Improving a minibinder against lactoylglutathione lyase

The target is lactoylglutathione lyase from Oceanobacillus.

Target sequence: MQFDHIGIAVYQLRPAISTFTTDLGFRLVSEEVISEEGIRIAKLMNGDVCIELMEPINDHSSISNFLSSRGEGIHHLALKVENYLTYVLSVSNSSLKTIMPNIRVGADQRRVTFLHPRTLHGVLVEICDL

Starting binder sequence: SEEIRKLLLNFFSEEEYEQILSLIKERIREFSEKENRYEFGFRVADEAIEKYGKKLSKKSKTQAKFVLESLYIENFTEYKKEKAAQ

A model of the two together, with the target as the first chain:
Amino acid sequence: MQFDHIGIAVYQLRPAISTFTTDLGFRLVSEEVISEEGIRIAKLMNGDVCIELMEPINDHSSISNFLSSRGEGIHHLALKVENYLTYVLSVSNSSLKTIMPNIRVGADQRRVTFLHPRTLHGVLVEICDL
Amino acid sequence: SEEIRKLLLNFFSEEEYEQILSLIKERIREFSEKENRYEFGFRVADEAIEKYGKKLSKKSKTQAKFVLESLYIENFTEYKKEKAAQ
């Protein structure tokens, strides 16, 4: 298991990209629309530090409720695993709970599973494929 | 994929696996763009468990369903590629 990224919800992608690139020295690596989640993602890197900025592209976006209730901020911590299916199957033998639907496809066509924050001290954790 | 097939054979017979795969492919052809494809796949996995997984324990149903959702995603992706090539 390794750190993959921090996911950050923002109202608008362009100003946020400018802040992190110009003012914090991040490099923009890629942008992607995840249509099923209703989000546009910008992947930024600074050394080994990876963040994914997320903006909603419609009212049904997976981050719309987060933004309306909490404003901009850290949405989730993402951890990558080598044996994704084996790992997430092990979750059923632990105190951790998944959020339905159990599997989605996120950025870079990677399978992702969200772990419920109630089982992780309030942290929304994403488990992603390598 | 062979990984997904091997995992499902822990829960189902070879014959049941082939029937499940056929069911998933049939449901994918019935998919409406009005639906979220991952929520649709969650329901297709539930249907497969209802039809072929009655013998399974509650824990095994939960695990099998997770793998069935992965099988669905694989086949949905393949179907969309094939439709785009036509």
């Amino acid at each position: 298991m390794q750190f993959d990224h921090i996911g950050i919800a923002v109202y608008q992608l362009r100003p946020a990209i400018s802040t992190f690139t110009t003012d914090l020295g991040f490099r923009l690596v890629s942008e992607e629309v995840i249509s099923e989640e209703g989000i546009r993602i910008a992947k930024l890197m600074n050394g080994d530090v990876c963040i994914e900025l997320m903006e909603p592209i419609n009212d049904h976006s997976s981050i719309s409720n987060f933004l309306s209730s909490r404003g901009e901020g850290i949405h989730h911590l993402a951890l990558k695993v080598e044996n994704y299916l084996t790992y997430v199957l092990s979750v059923s033998n632990s105190s951790l709970k998944t959020i339905m639907p159990n599997i989605r496809v996120g950025a870079d066509q990677r399978r992702v599973t969200f772990l419920h924050p109630r089982t992780l001290h309030g942290v929304l954790v994403e488990i992603c494929d390598l | 994929s062979e990984e997904i097939r091997k995992l499902l054979l822990n829960f189902f017979s070879e014959e049941e696996y082939e029937q499940i795969l056929s069911l998933i492919k049939e449901r994918i052809r019935e998919f409406s763009e009005k639906e979220n494809r991952y929520e649709f796949g969650f329901r297709v996995a539930d249907e497969a468990i209802e039809k072929y997984g009655k013998k399974l324990s509650k824990k095994s149903k939960t695990q099998a369903k997770f793998v069935l959702e992965s099988l669905y995603i694989e086949n949905f992706t393949e179907y969309k590629k094939e439709k785009a090539a036509q």

All structures and binding effects described here come from a prediction model, not from laboratory tests.

Round 1 combines p.Glu3Val and p.Glu69Ile. One would expect this variant to bind far more weakly than the starting design, our first baseline. Binder Glu3 only grazes target Leu85, but Glu69, in helix 4, hydrogen-bonds to target Asn102, including its backbone, and rests against Ile103. The variant has no reliable modelled placement. Isoleucine's side chain cannot make those bonds, a plausible cause, although the two changes are not separated.

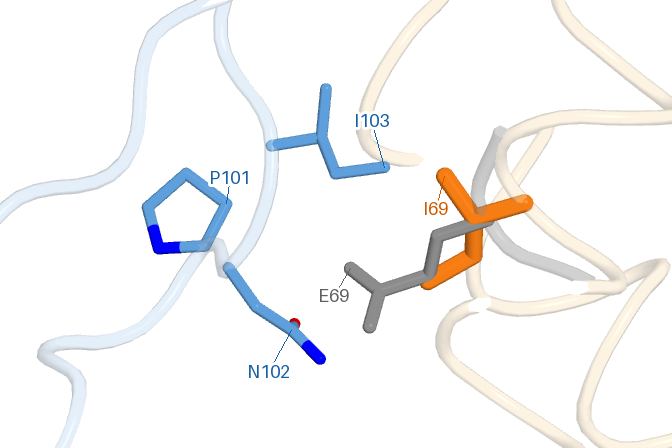
The p.Glu69Ile change beside target Pro101, Asn102 and Ile103, with the old side chain gray, the new one orange and target residues blue. Here and below, any dashes link polar atoms that lie close in one sampled model; the text follows the consensus of the predictions, so the two can differ.

Round 2 tries p.Lys80Arg. In this binder, it leaves predicted binding about the same. Both side chains are positive, and neither keeps a steady target contact from this spot on helix 4. The baseline stays.

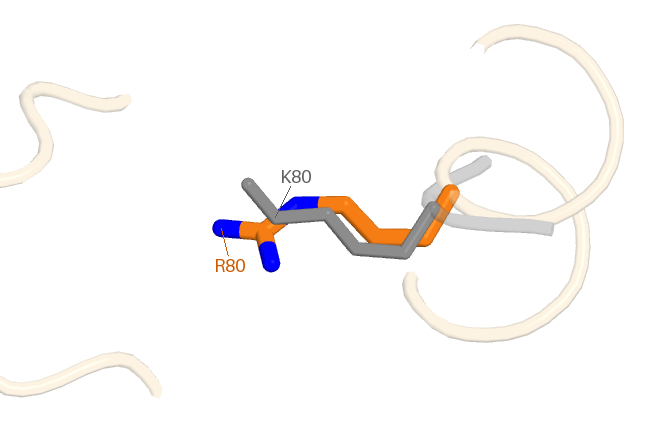
The p.Lys80Arg change, with no target residue near enough to draw.

Round 3 introduces p.Glu33Pro. For this binder, it is predicted to be roughly binding-neutral. Proline restricts the backbone, but this loop position has no lasting target contact before or after. The change is not kept.

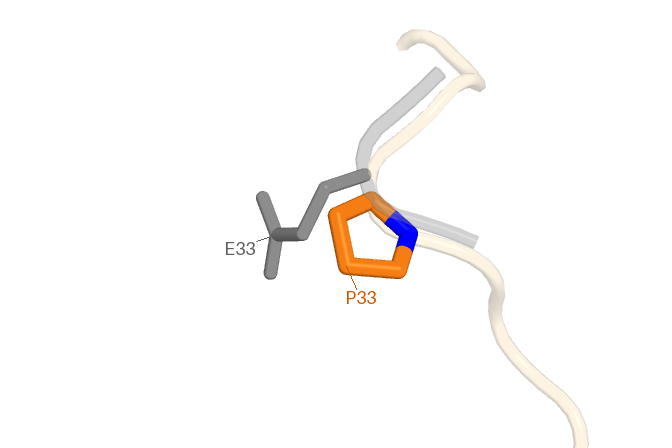
The p.Glu33Pro change, with no target residue within drawing range.

Round 4 pairs p.Ile73Phe with p.Lys81Arg: a better binder by prediction, and the new baseline. On helix 4, Ile73 meets only target Ile103, whereas the larger phenylalanine also reaches Val105 and Arg111. Position 81 has no steady contact either way, so the ring covering more of the target's strand surface is the likelier explanation, though it is not tested alone. Elsewhere, binder Tyr38 gains target Glu37 and binder Phe66 gains Leu89, while binder Asn36 loses its bond to Glu36, and binder Glu39 and Phe42 leave Pro101.

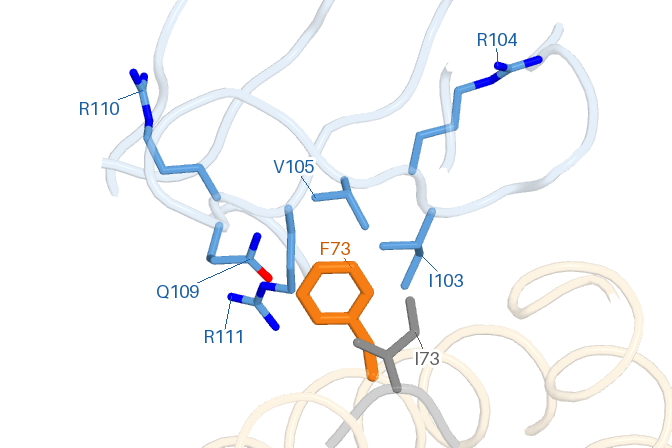
The p.Ile73Phe change among target Ile103, Val105 and Arg111.

Round 5 brings p.Tyr38Gln and p.Lys59Leu. For binding to the target, the pair is predicted to be strongly detrimental. Binder Tyr38, in helix 3, lies against target Glu36, Glu37, Pro101, Arg104 and Val105, and hydrogen-bonds to Glu37 and the Val105 backbone. Binder Lys59 hydrogen-bonds to target Asn93. Without the ring and the amine, the model finds no convincing complex. Either loss could matter, and both changes are discarded.

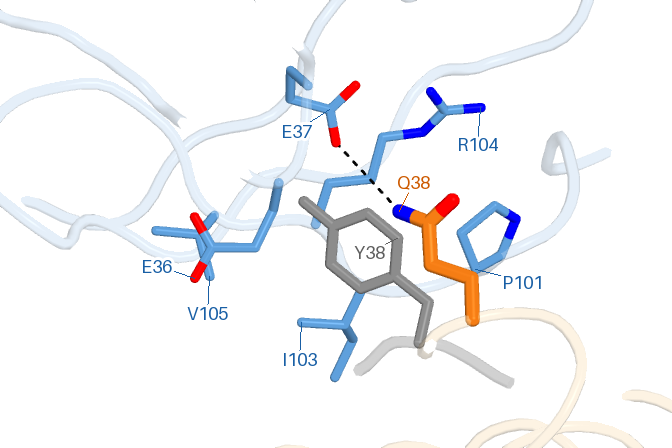
The p.Tyr38Gln change near target Glu36, Glu37, Pro101, Arg104 and Val105.

Round 6 makes p.Ile4Asp and p.Phe66Gln. One would expect much weaker binding than with the baseline, which is retained. Binder Ile4 just brushes target Leu85 and Arg111, while Phe66, in helix 4, sits among Tyr84, Leu85, Val88, Leu89, Asn102 and Ile103. The variant cannot be placed with confidence. Polar glutamine seems ill suited to this largely hydrophobic patch, though a new charge in helix 1 may also contribute.

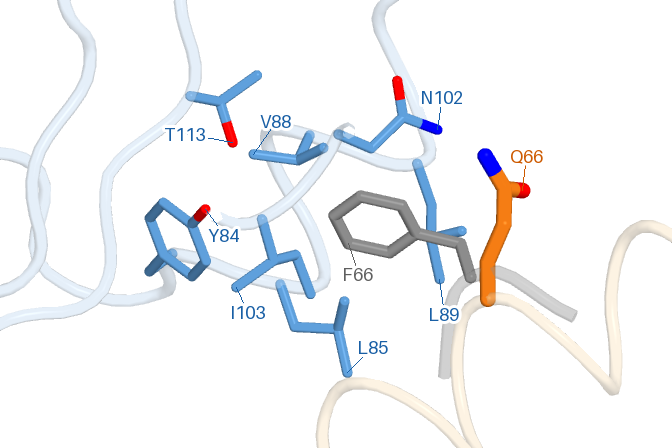
The p.Phe66Gln change among target Tyr84, Leu85, Val88, Leu89 and Ile103.

Round 7 tests p.Thr77Leu. In this binder, it reduces predicted binding and is dropped. Both residues make only glancing contact with target Gln109 from helix 4, and the variant even gains contacts elsewhere, with target Leu85, Leu89 and Asn93. The contacts do not explain the decline.

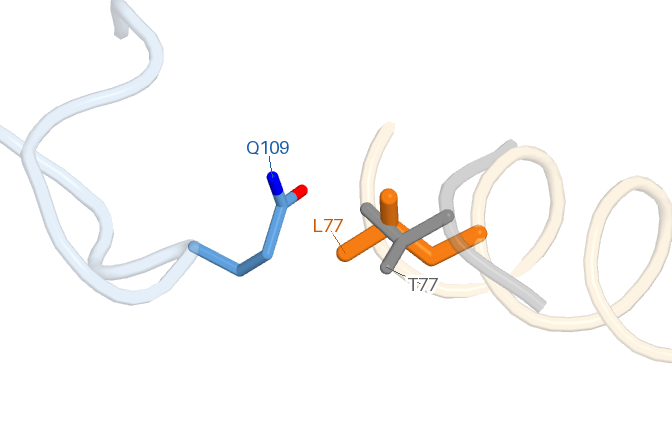
The p.Thr77Leu change beside target Gln109.

Round 8 joins p.Ser13Thr and p.Glu16Gln. For this binder, the pair helps predicted binding, and both enter the baseline. Position 13 is in a loop and position 16 in helix 2, and neither steadily touches the target before or after. An indirect effect of helix stability or one less negative charge is conceivable, but the contacts offer no reason.

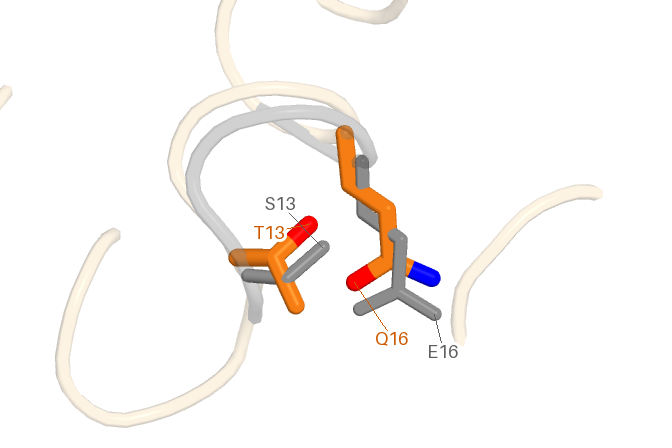
The p.Ser13Thr and p.Glu16Gln changes, with no target residue close enough to show.

Round 9 is p.Glu69Met: a far worse binder by prediction, so the baseline holds. Binder Glu69 rests on target Asn102 and hydrogen-bonds to it. Methionine has similar reach but no carboxylate, and no dependable complex emerges. This single change supports the inference from round 1 that the polar link matters.

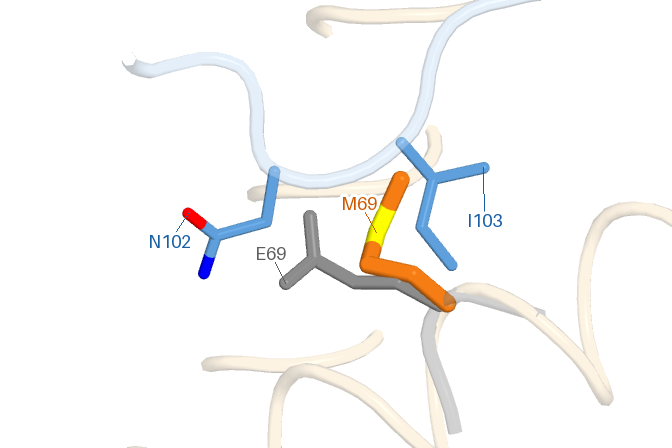
The p.Glu69Met change near target Asn102 and Ile103.

Round 10 combines p.Tyr38Arg and p.Phe66Leu. For binding to the target, this is predicted to be highly detrimental, and neither is kept. Arginine might seem a match for target Glu36 and Glu37, but it lacks the ring that lies on Pro101 and Val105. Leucine stays hydrophobic but offers less surface to target Val88, Leu89 and Ile103. The binder's position becomes uncertain, and the blame cannot be divided.

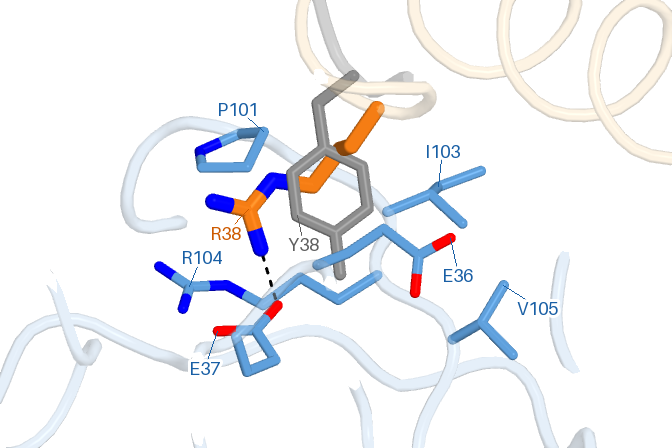
The p.Tyr38Arg change near target Glu36, Glu37, Pro101 and Arg104.

Round 11 pairs p.Glu3Asp with p.Phe66Arg. One would expect this variant to bind far more weakly than the baseline, which stands. Binder Glu3, in helix 1, now forms a salt bridge with target Arg111, which the shorter aspartate might not reach. Arginine at 66 would bring a charge into the hydrophobic patch. Either could explain the absence of a credible modelled complex.

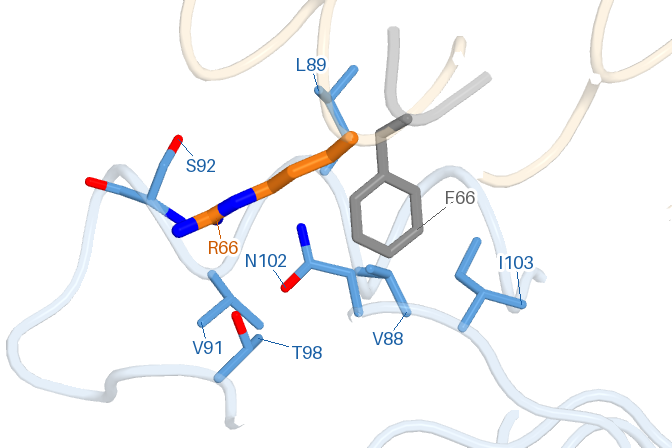
The p.Phe66Arg change among target Val88, Leu89, Asn102 and Ile103.

Round 12 makes p.Tyr38Asp alone. In this binder, it sharply reduces predicted binding and is rejected. Tyrosine's packing and hydrogen bonds give way to no trustworthy placement at all. Aspartate is probably too short to span the site, and its charge may repel target Glu36 and Glu37. This isolates position 38 as sensitive.

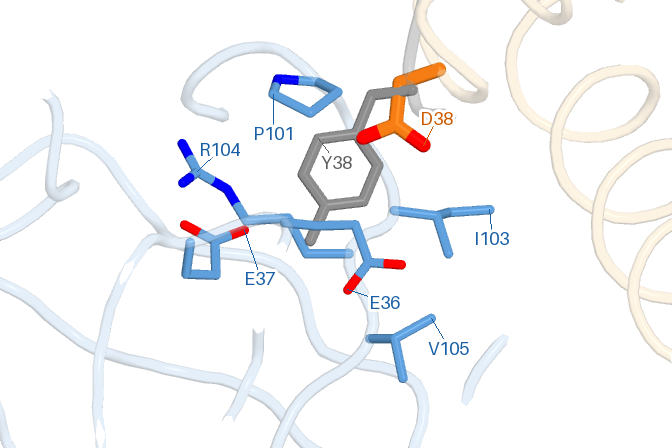
The p.Tyr38Asp change near target Glu36, Glu37 and Val105.

Round 13 tries p.Glu3Asp with p.Tyr38Leu. For this binder, the pair severely hinders predicted binding and is set aside. It shortens the partner of target Arg111 and replaces the tyrosine's ring and hydroxyl with a branched hydrocarbon. The model cannot settle on an arrangement. Hydrophobicity alone may be insufficient at 38, though the second change clouds that reading.

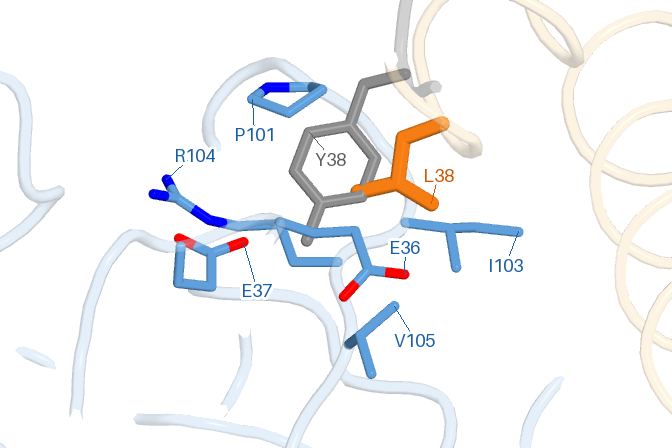
The p.Tyr38Leu change near target Glu37, Pro101 and Val105.

Round 14 brings p.Leu7Ile and p.Phe66Trp: a much worse binder by prediction, leaving the baseline in place. Binder Leu7, in helix 1, and Phe66 both touch target Leu85, and the variant has no secure placement. Tryptophan may be too bulky despite being aromatic, or isoleucine's different branching may disturb helix 1.

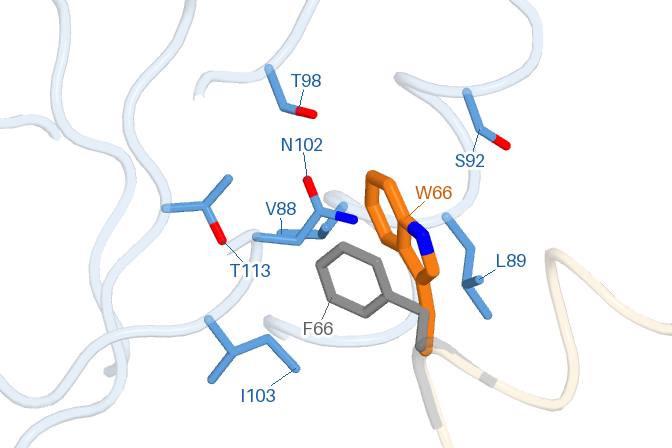
The p.Phe66Trp change among target Val88, Leu89, Thr98 and Ile103.

Round 15 tests p.Arg37Val. For binding to the target, it is predicted to be detrimental and is not adopted. Binder Arg37, in helix 3, lies against target Glu36 and Val105 and forms a salt bridge with Glu36. Valine keeps only the packing against Glu36, so lost reach or lost charge could be responsible.

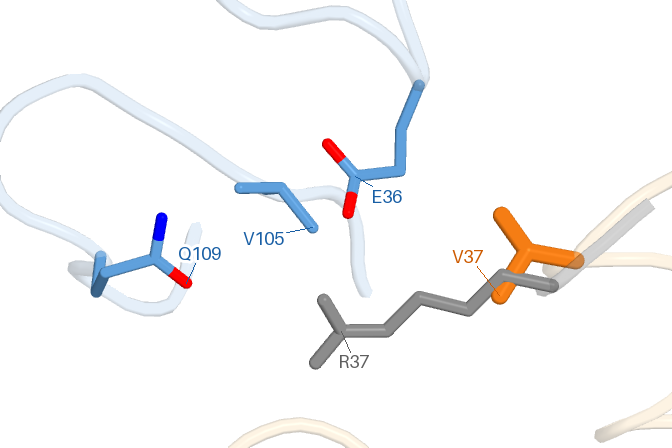
The p.Arg37Val change near target Glu36, Val105 and Gln109.

Round 16 combines p.Glu3Tyr and p.Phe66Ile. One would expect far weaker binding than with the baseline, which again stays. Tyrosine cannot keep the salt bridge to target Arg111, and isoleucine probably fills the space between target Leu89 and Ile103 less well than a flat ring. No reliable complex is available to tell these effects apart.

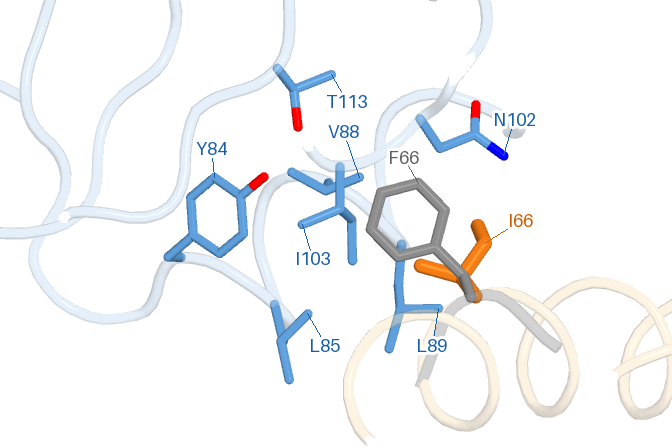
The p.Phe66Ile change among target Leu85, Val88, Leu89 and Ile103.

Round 17 introduces p.Arg37Tyr. In this binder, it greatly boosts predicted binding and joins the baseline. Tyrosine gives up the salt bridge but still lies against both target Glu36 and Val105, while binder Thr77 and Lys80 gain hydrogen bonds to target Gln109. Read with round 15, this suggests that reaching Val105 matters more than positive charge, and that a rigid ring may seat the neighboring interface better than flexible arginine.

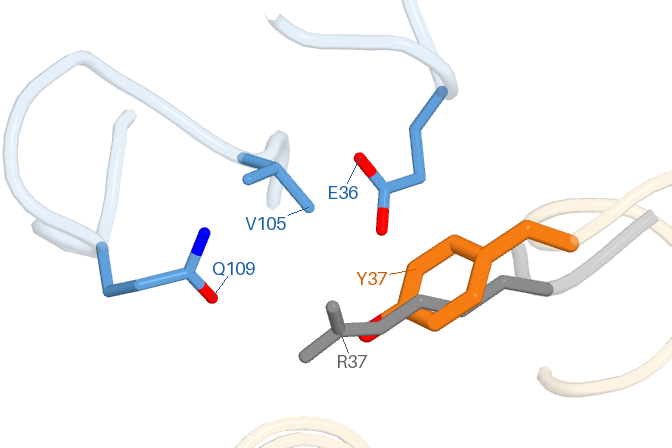
The p.Arg37Tyr change near target Glu36, Val105 and Gln109.

Round 18 pairs p.Phe73Leu with p.Lys80Arg. For this binder, the pair strongly hinders predicted binding and is discarded. Leucine retains target Ile103 and Val105 but loses Gln109, Arg110 and Arg111. Arginine at 80 keeps lysine's salt bridge to target Glu36 but not its hydrogen bond to Gln109. Binder Tyr37 also leaves Val105 and Thr77 loses its bond to Gln109, despite gains at target Asn93 and Thr98. The missing ring is a likely cause, but position 80 now touches the target, so its neutral result in round 2 does not clear it.

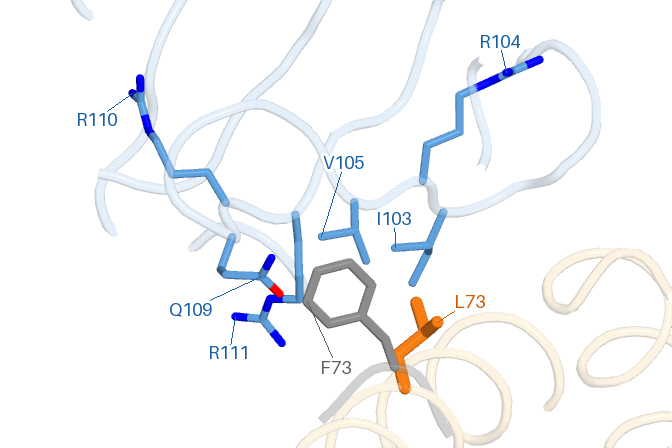
The p.Phe73Leu change among target Ile103, Val105, Gln109, Arg110 and Arg111.

The best design is that of round 17, carrying p.Ser13Thr, p.Glu16Gln, p.Arg37Tyr, p.Ile73Phe and p.Lys81Arg. It is predicted to bind far better than the start, with a confidently modelled interface.

Final binder sequence: SEEIRKLLLNFFTEEQYEQILSLIKERIREFSEKENYYEFGFRVADEAIEKYGKKLSKKSKTQAKFVLESLYFENFTEYKREKAAQ

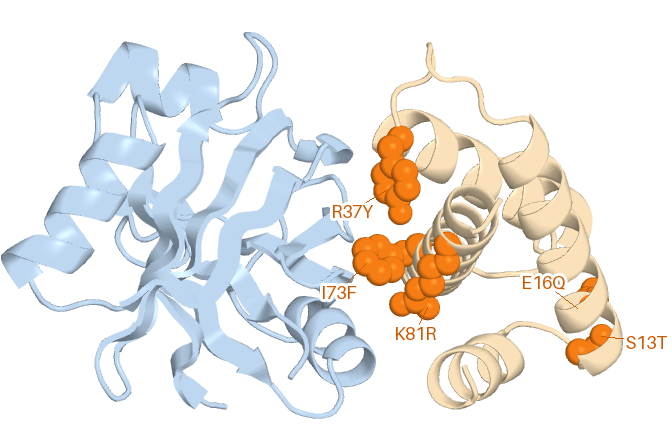
The whole final complex, with the target pale blue, the binder pale orange and side chains that differ from the start as orange spheres.

For this target, the predictions favor aromatic rings at four binder positions: Tyr37 against target Glu36 and Val105, Tyr38 packing and hydrogen-bonding between Glu37 and Val105, Phe66 on the patch around Val88, Leu89 and Ile103, and Phe73 across Ile103, Val105 and Gln109 to Arg111. The evidence for 66 and 73 comes only from paired changes. Binder Leu7, Phe42 and Val67 add hydrophobic contacts with target Leu85, Met100 and Leu89, respectively.

Around these, the predictions favor polar partners, most clearly binder Glu69 for target Asn102. The best model also pairs binder Glu3 and Ser70 with target Arg111, binder Thr77 and Lys80 with Gln109, and Lys80 with Glu36. They argue against valine at 37, leucine at 77, a hydrophobic residue at 69, and replacing the rings at 38, 66 or 73, even with side chains that look chemically similar.